The target was a flavodoxin/nitric oxide synthase from Propioniciclava sp.

Target sequence: MHIALIAETHFGNTAEIADALAAGARQTGATVTRVDAAATHLPPGTDLLVLAAPTHSGGLSTPRSRAQAVSQGAPESGRGVREWIAGAQLPDGLPAHAVATVTGPHSGSASRAIVELLNRRGLTATSRGDFAVAGTRGPLVEGEITRAREVGRVLAGGGVPTPVPAPVARRSPRRGWLARLLG

Starting minibinder sequence: MTKKERKKARKEFRKQVTENKEDFDLFLKKSGLKELQGLSVEQILNKLTDDQIKELLEAFKDFRQQ

A model of the two together, with the target as the first chain:
């Protein structure tokens, strides 16, 4: 199986998830090619497309949100996954999976936005996991890297991962007082 | 927090919310913060303690970039 993987990352969280997913997929004997966000074509013989993106305000990044990330110390980047999907040459009906980093199960997810955009391009796309980060600069919540590796292993074996909601990030216990504002 | 740190946190909150108002409204909705929905930035600043402002700002920043 030949997997093409595109991962957008600004603070490293999504890259860690993408690396874990790729490692898990390779354990089954699959090839995983990391496709540059500037590329317009997939490697020849690609059987499966995987997209990984961070969640920005409930969805995919925009030029404005990427500029804000740069102002906070992220590396300069010109394109995100939204722009990649719009410009890429994609075979009709190519199986595709989306994963995202999120702060919790209710923060929204870039993975749902990816699925919508890919299916509008004629692919067969499914969301395969949202992975919790403690905050913008990480770390990944405990167990999430292991879960991402298992998702990669199952997808590369032609299986369907068991859906697991993103765990509640450690900072979330304090959000109880925010929801009530009992002060 | 020192007086200077408290003033800086409130100034940063005002800046971030004002510059990203649509994102902040979405953040309040998804976070279930009904008591804050519809309030101006100044009303929120007057309603919350310094620690609450700092925690709210950090949660909003995380929501914007994950």
């Amino acid at each position: 199986m030949h997997i093409a993987l595109i991962a957008e990352t600004h603070f490293g969280n999504t890259a860690e998830i993408a690396d874990a997913l790729a490692a898990g997929a390779r354990q089954t004997g699959a090839t995983v090619t990391r496709v540059d966000a500037a590329a317009t074509h997939l490697p020849p013989g690609t059987d499966l497309l995987v997209l990984a993106a961070p969640t920005h305000s409930g969805g995919l990044s925009t030029p404005r949100s990427r500029a804000q990330a740069v102002s906070q110390g992220a590396p300069e980047s010109g394109r995100g996954v939204r722009e990649w999907i719009a410009g890429a040459q994609l075979p009709d009906g190519l199986p595709a999976h989306a994963v995202a980093t999120v702060t919790g199960p209710h923060s929204g997810s870039a993975s749902r936005a990816i699925v919508e955009l890919l299916n509008r391009r004629g692919l067969t796309a499914t969301s395969r996991g949202d992975f919790a980060v403690a905050g913008t600069r990480g770390p990944l919540v405990e167990g999430e890297i292991t879960r991402a590796r298992e998702v990669g292993r199952v997808l590369a074996g032609g299986g369907v991962p068991t859906p697991v909601p993103a765990p509640v990030a450690r900072r979330s216990p304090r959000r109880g007082w925010l929801a009530r504002l009992l002060g | 927090m020192t007086k200077k740190e408290r003033k800086k946190a409130r100034k940063e909150f005002r800046k971030q919310v004002t510059e990203n108002k649509e994102d902040f409204d979405l953040f309040l909705k998804k976070s279930g913060l009904k008591e804050l929905q519809g309030l101006s930035v100044e009303q929120i600043l007057n309603k919350l303690t310094d620690d609450q402002i700092k925690e709210l700002l950090e949660a909003f920043k995380d929501f914007r970039q994950q």

Every structure and outcome here was predicted by computation, and no binding was measured.

The first design made three mutations in the binder: Gln43 to Glu, Asp62 to Glu and Gln66 to Phe. It ranked far worse than the start, which remained the working design. Gln43 had no steady contact, but Asp62 had hydrogen-bonded to the target's Thr136, and Gln66 to its Thr55, Thr101, Thr103 and Ser107. A phenyl ring cannot make side-chain hydrogen bonds and may suit this polar site poorly, though no reliable pose emerged to test that idea.

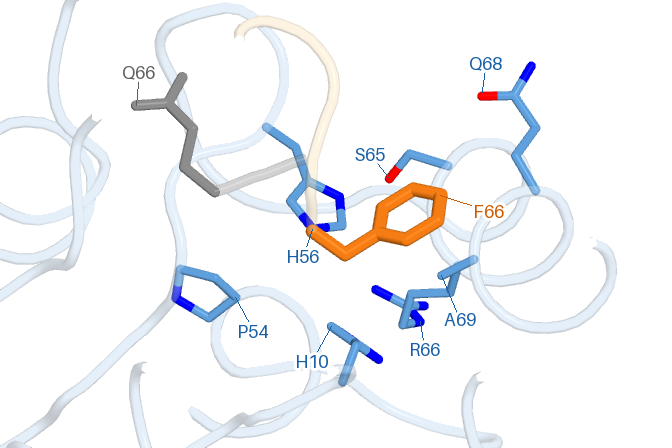
Gln66 to Phe, overlaid on the earlier pose near the target's Pro54, His56 and Gln68, with the old side chain gray, the new one orange and target residues blue. Dashes in these pictures mark polar contacts in a single prediction; a bond that most other predictions lack is treated as absent in the text.

Changing Lys30 to Leu, Leu33 to Ile and Gln65 to Leu gave a design that ranked better. Lys30 had rested on the target's Gly108, whereas Leu30 only grazed that loop. Position 33 moved from the target's Leu178 to Leu181 and Leu182. Leu65 kept a backbone hydrogen bond to the target's Thr136 and lay against His56, Ser65, Gln68 and Ala69, where a nonpolar side chain may be easier to bury than an amide. The credit could not be divided, and all three mutations entered the working design.

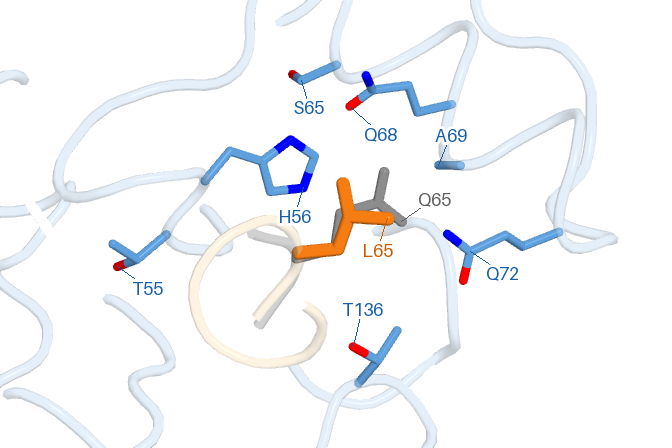
Gln65 to Leu, with the target's His56, Ser65, Gln68, Ala69 and Thr136.

Lys7 to Glu, in the binder's first helix, ranked about the same. Neither side chain held a steady contact with the target, which probably explains why reversing the charge mattered so little. Lys7 stayed.

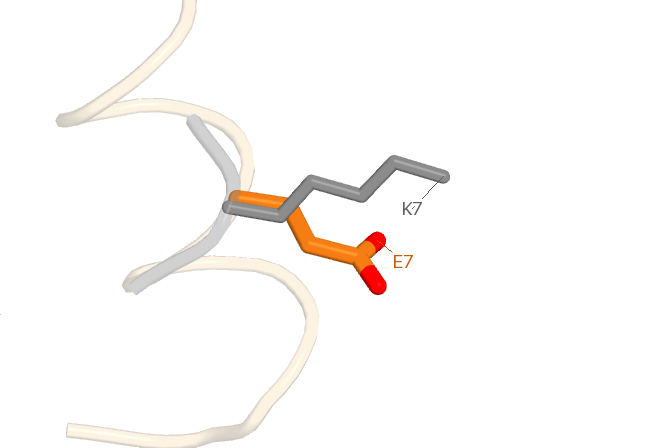
Lys7 to Glu, with no target residue close enough to be drawn.

The next design combined Ala59 to Lys, Asp62 to Tyr and Phe63 to Lys in the binder's fourth helix, and it ranked far worse. Ala59 had touched the target's Arg174, Asp62 had bonded to Thr136, and Phe63 had lain against Ser57, Gly58 and Ser107. Placing a lysine near an arginine, enlarging a small polar residue or losing an aromatic surface could each have hurt. The complex could not be modelled with confidence, and the mutations were dropped.

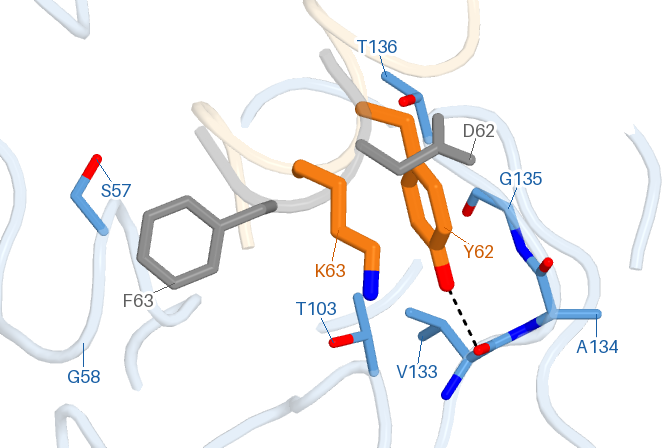
Asp62 to Tyr and Phe63 to Lys, with the target's Ser57, Gly58, Thr103, Gly135 and Thr136.

With Gln52 to Trp, Arg64 to Asn and Leu65 to Tyr, the binder ranked far worse than the working design. Gln52 had leaned on the target's Trp177, and the binder's Arg64 had hydrogen-bonded to the target's Ser57 and Gln68. Asparagine has less reach than arginine, and tyrosine may have crowded the space leucine filled. Without a trustworthy pose these remained guesses, and nothing was kept.

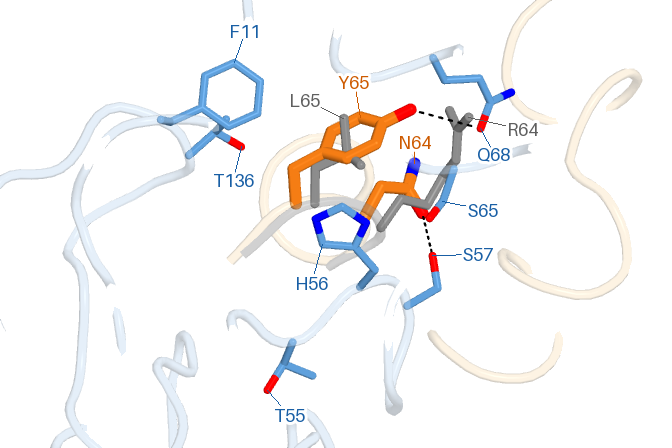
Leu65 to Tyr and Arg64 to Asn, with the target's Phe11, His56, Ser57, Gln68 and Thr136.

Gln66 to Asn, a single mutation at the binder's C-terminus, ranked better. Glutamine had reached the target's Thr55, Thr101 and Thr103 partly through its own backbone. Asparagine, shorter by one methylene, used its side chain to bond to Thr101 and the backbone of Thr55, and it also touched Val133. The bonds to Thr103 and Ser107 disappeared, as did one from the binder's Glu55 to the target's Trp177, so the fit of the shorter amide seemed to matter more than the number of bonds. Asn66 was carried forward.

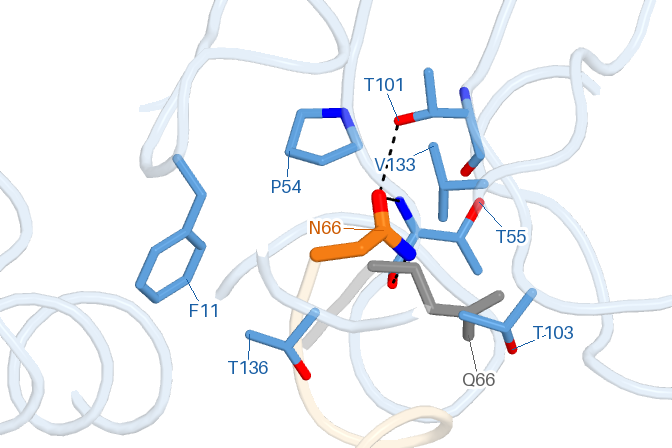
Gln66 to Asn, with the target's Thr55, Thr101, Thr103 and Val133.

A design carrying Leu30 to Ile, Asp62 to Glu and Asn66 to Tyr ranked far worse. Leu30 had been peripheral, but Asp62 had bonded to the target's Thr136 and by now formed a salt bridge with Arg174, while Asn66 had sat among threonines. No dependable pose was found. Glu62 and an aromatic residue at 66 had also appeared together in the first design, so their effects could not be separated. The working design was unchanged.

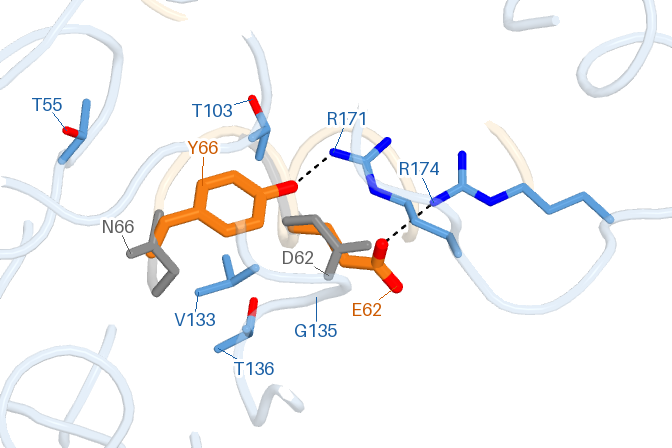
Asn66 to Tyr and Asp62 to Glu, with the target's Thr55, Thr103, Thr136 and Arg174.

Asp23 to Met, Leu30 to Met and Glu55 to Lys together ranked far worse and were discarded. Asp23 had hydrogen-bonded to the target's Ser57, a role methionine fills poorly. Glu55 had rested on the target's Leu178, close in sequence to Arg174 and Arg175, where a lysine might be repelled. Either explanation was plausible, but the binder could not be placed reliably.

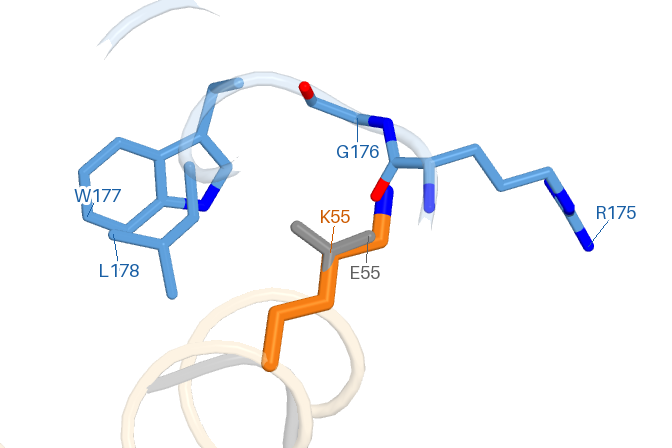
Glu55 to Lys, overlaid on the earlier pose beside the target's Arg175, Trp177 and Leu178.

Next came Glu19 to Tyr, Arg64 to Glu and Leu65 to Ile, and the result ranked far worse. Glu19 had bonded to the target's Arg64 only through its backbone. The binder's own Arg64 had sat near that same arginine, so a negative charge might have seemed helpful, yet it had also bonded to the target's Gln68. Disturbing that bond, or branching the side chain at 65 closer to the backbone, may have cost more. The pose was uncertain, and none of the three was retained.

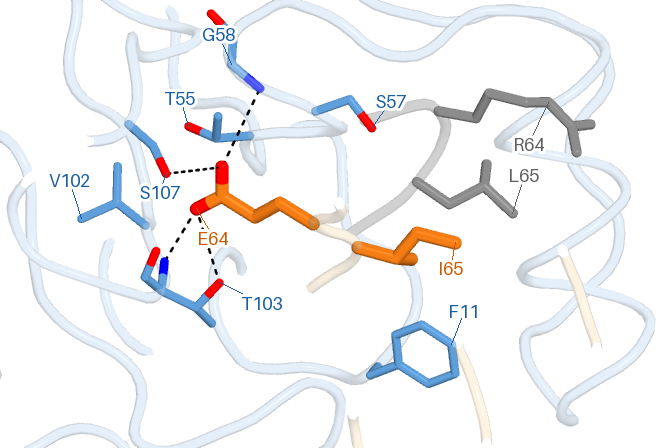
Leu65 to Ile and Arg64 to Glu, with the target's Phe11, Thr55, Ser57 and Ser107.

The combination of Asn20 to Tyr, Asp62 to Lys and Leu65 to Lys ranked far worse. Asn20 had hydrogen-bonded to the target's Arg64 and Gln68. Lys62 put a positive charge where aspartate had paired with the target's Arg174, and Lys65 put another where leucine had packed. With no credible pose, the loss could not be assigned to any one mutation, and the working design stood.

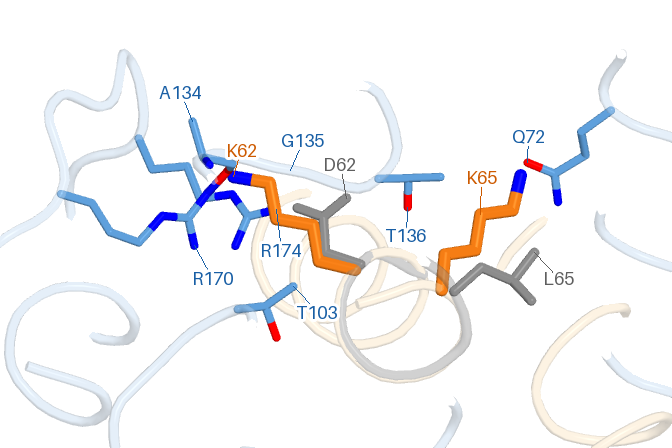
Leu65 to Lys and Asp62 to Lys, overlaid on the earlier pose near the target's Gln72, Thr136 and Arg174.

Glu19 to Tyr, Leu30 to Met and Asp62 to Asn left the ranking about the same. Tyr19 kept the backbone bond to the target's Arg64, and Met30 brushed the target as lightly as leucine had, making both less likely culprits in the earlier losses. Asn62 gave up the salt bridge to the target's Arg174, but kept the bonds to Thr136 and added contact with Thr103. Size and hydrogen bonding therefore seemed more important than charge at 62. These mutations were not adopted.

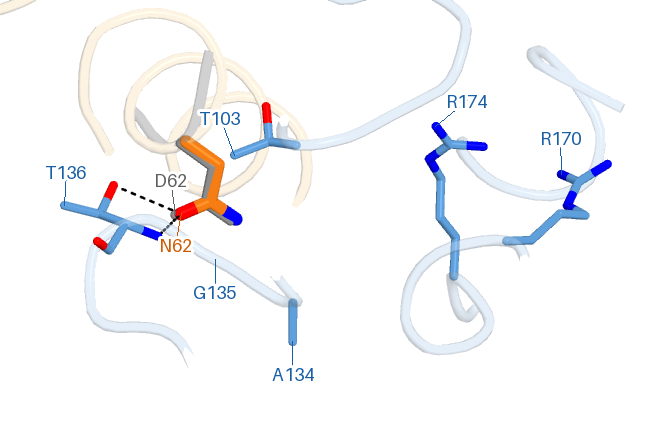
Asp62 to Asn, with the target's Thr103, Gly135, Thr136 and Arg174.

A design with Ser31 to Thr, Leu57 to Gly and Lys61 to Met ranked better. Ser31 had scarcely reached the target's Leu182, while threonine, with its extra methyl group, settled against it. Lys61 had only skimmed the target's Thr136, whereas Met61 made a backbone hydrogen bond to it and lay against Gln72. Position 57 had no steady contact before or after, and the binder's Arg64 lost its backbone bond to the target's Ser57. Closer packing at 31 and 61 may explain the gain, although neither was tested alone. All three joined the working design.

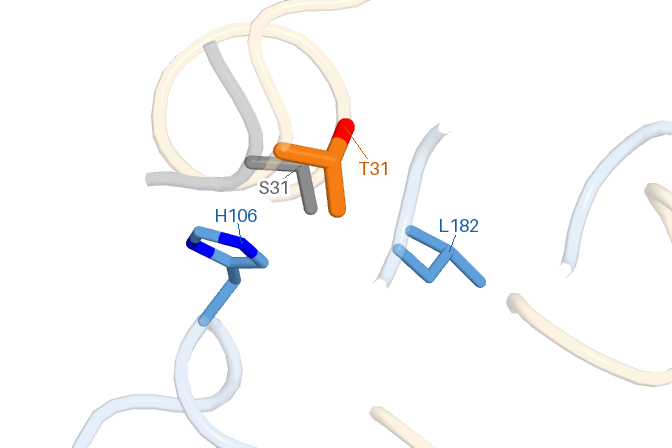
Ser31 to Thr, with the target's His106 and Leu182.

The ranking barely moved with Glu12 to Asp, Asp23 to Glu and Asp25 to Lys. Positions 12 and 25 made no lasting contact with the target in either form. Glu23 still touched the target's Ser57 but exchanged the hydrogen bond there for a salt bridge to the target's Arg64. The design was set aside.

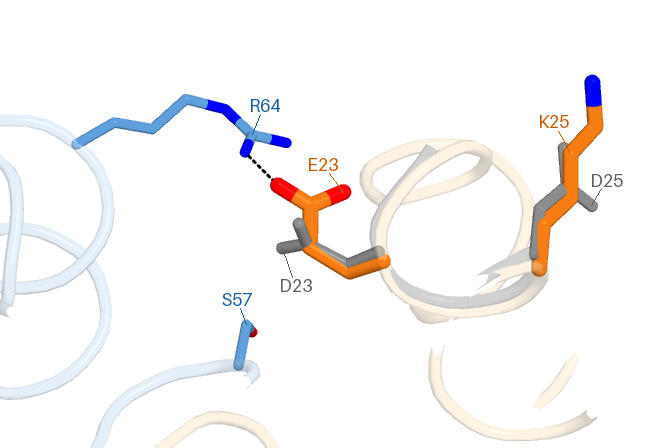
Asp23 to Glu and Asp25 to Lys, with the target's Ser57 and Arg64.

Asn66 to Ser ranked worse. Serine still bonded to the target's Thr55 and Thr101, and its backbone reached Asn13, but it touched Val102 in place of Thr103 and Val133. The neighbouring Leu65 also lost contact with the target's Gln68. Serine may have been too small to fill the site as asparagine did, despite its new hydrogen bonds. Asn66 remained.

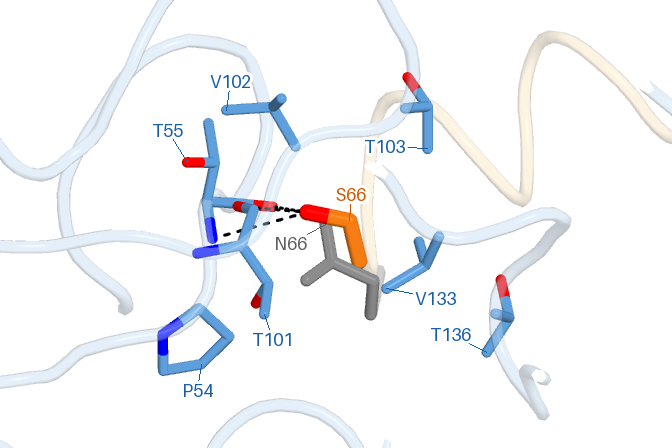
Asn66 to Ser, with the target's Thr55, Thr101, Val102, Thr103 and Val133.

With Leu30 to Arg, the design ranked about the same. Leucine had hardly touched the target's loop from His106 to Gly108, whereas arginine lay against His106 and bonded to it through the backbone. Meanwhile, the binder's Asn66 lost contact with the target's Val133. Position 30 appeared to be a tolerant edge of the interface, and leucine was kept.

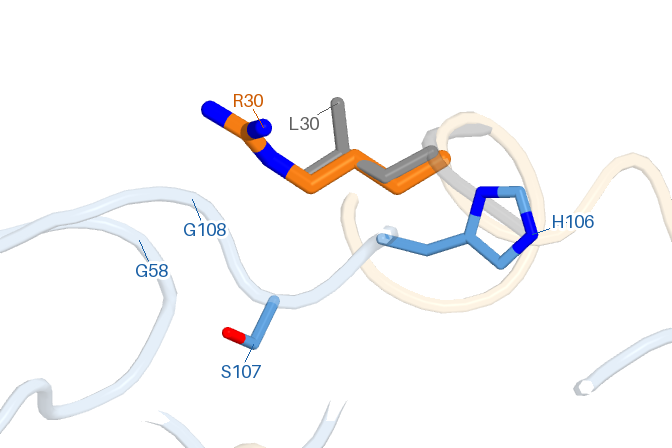
Leu30 to Arg, with the target's His106, Ser107 and Gly108.

Asp23 to Glu, tried alone, ranked no better and no worse. The longer side chain again traded the hydrogen bond with the target's Ser57 for a salt bridge with the target's Arg64. The two interactions seemed to be of similar value, and Asp23 stayed.

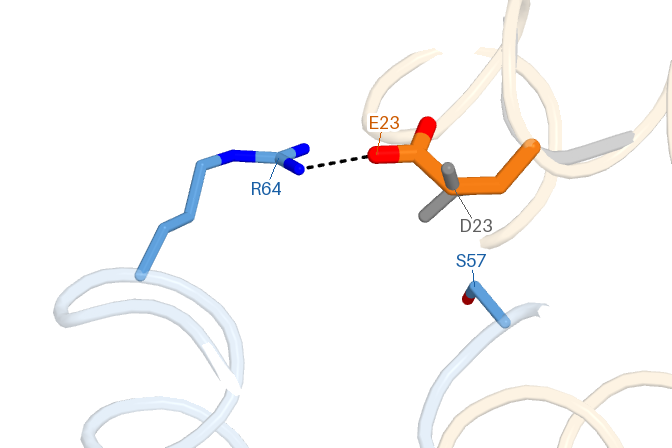
Asp23 to Glu, with the target's Ser57 and Arg64.

The best design overall carried Lys30 to Leu, Ser31 to Thr, Leu33 to Ile, Leu57 to Gly, Lys61 to Met, Gln65 to Leu and Gln66 to Asn. It ranked far better than the start, and its interface was predicted with confidence.

Final sequence: MTKKERKKARKEFRKQVTENKEDFDLFLKLTGIKELQGLSVEQILNKLTDDQIKELGEAFMDFRLN

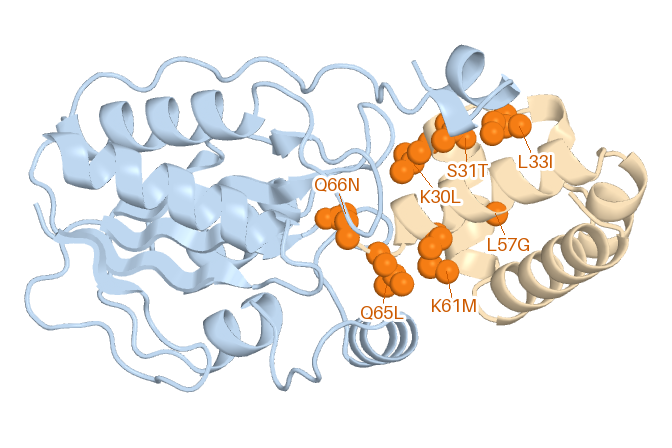
The whole final complex, with the target pale blue, the binder pale orange and the side chains that differ from the start as orange spheres.

The predictions favored an interface carried mainly by binder positions 61 to 66. Asparagine at 66, bonding to the target's Thr55 and Thr101, was the only improvement isolated by a single mutation, and it outranked both glutamine and serine. Position 62 suited a short polar residue, Asp or Asn, against the target's Thr136. The best design also placed Met61 on the target's Gln72, Phe63 on Ser57 and Ser107, and Leu65 on Ser65, Gln68 and Ala69, with the binder's Arg64 and Asn20 bonding to Gln68.

Around this core, either Asp or Glu served at binder position 23, beside the target's Ser57. The target's hydrophobic Trp177, Leu178 and Leu182 were covered by the binder's Thr31, Leu48, Gln52, Glu55 and Leu56, while positions 7, 12, 19, 25 and 30 tolerated the substitutions seen in the better-placed designs. The predictions argued against aromatic residues at 66, longer or bulkier ones at 62, lysine at 55, 59 or 63, and replacing Arg64 or Leu65, although each of these warnings came from designs with several mutations at once.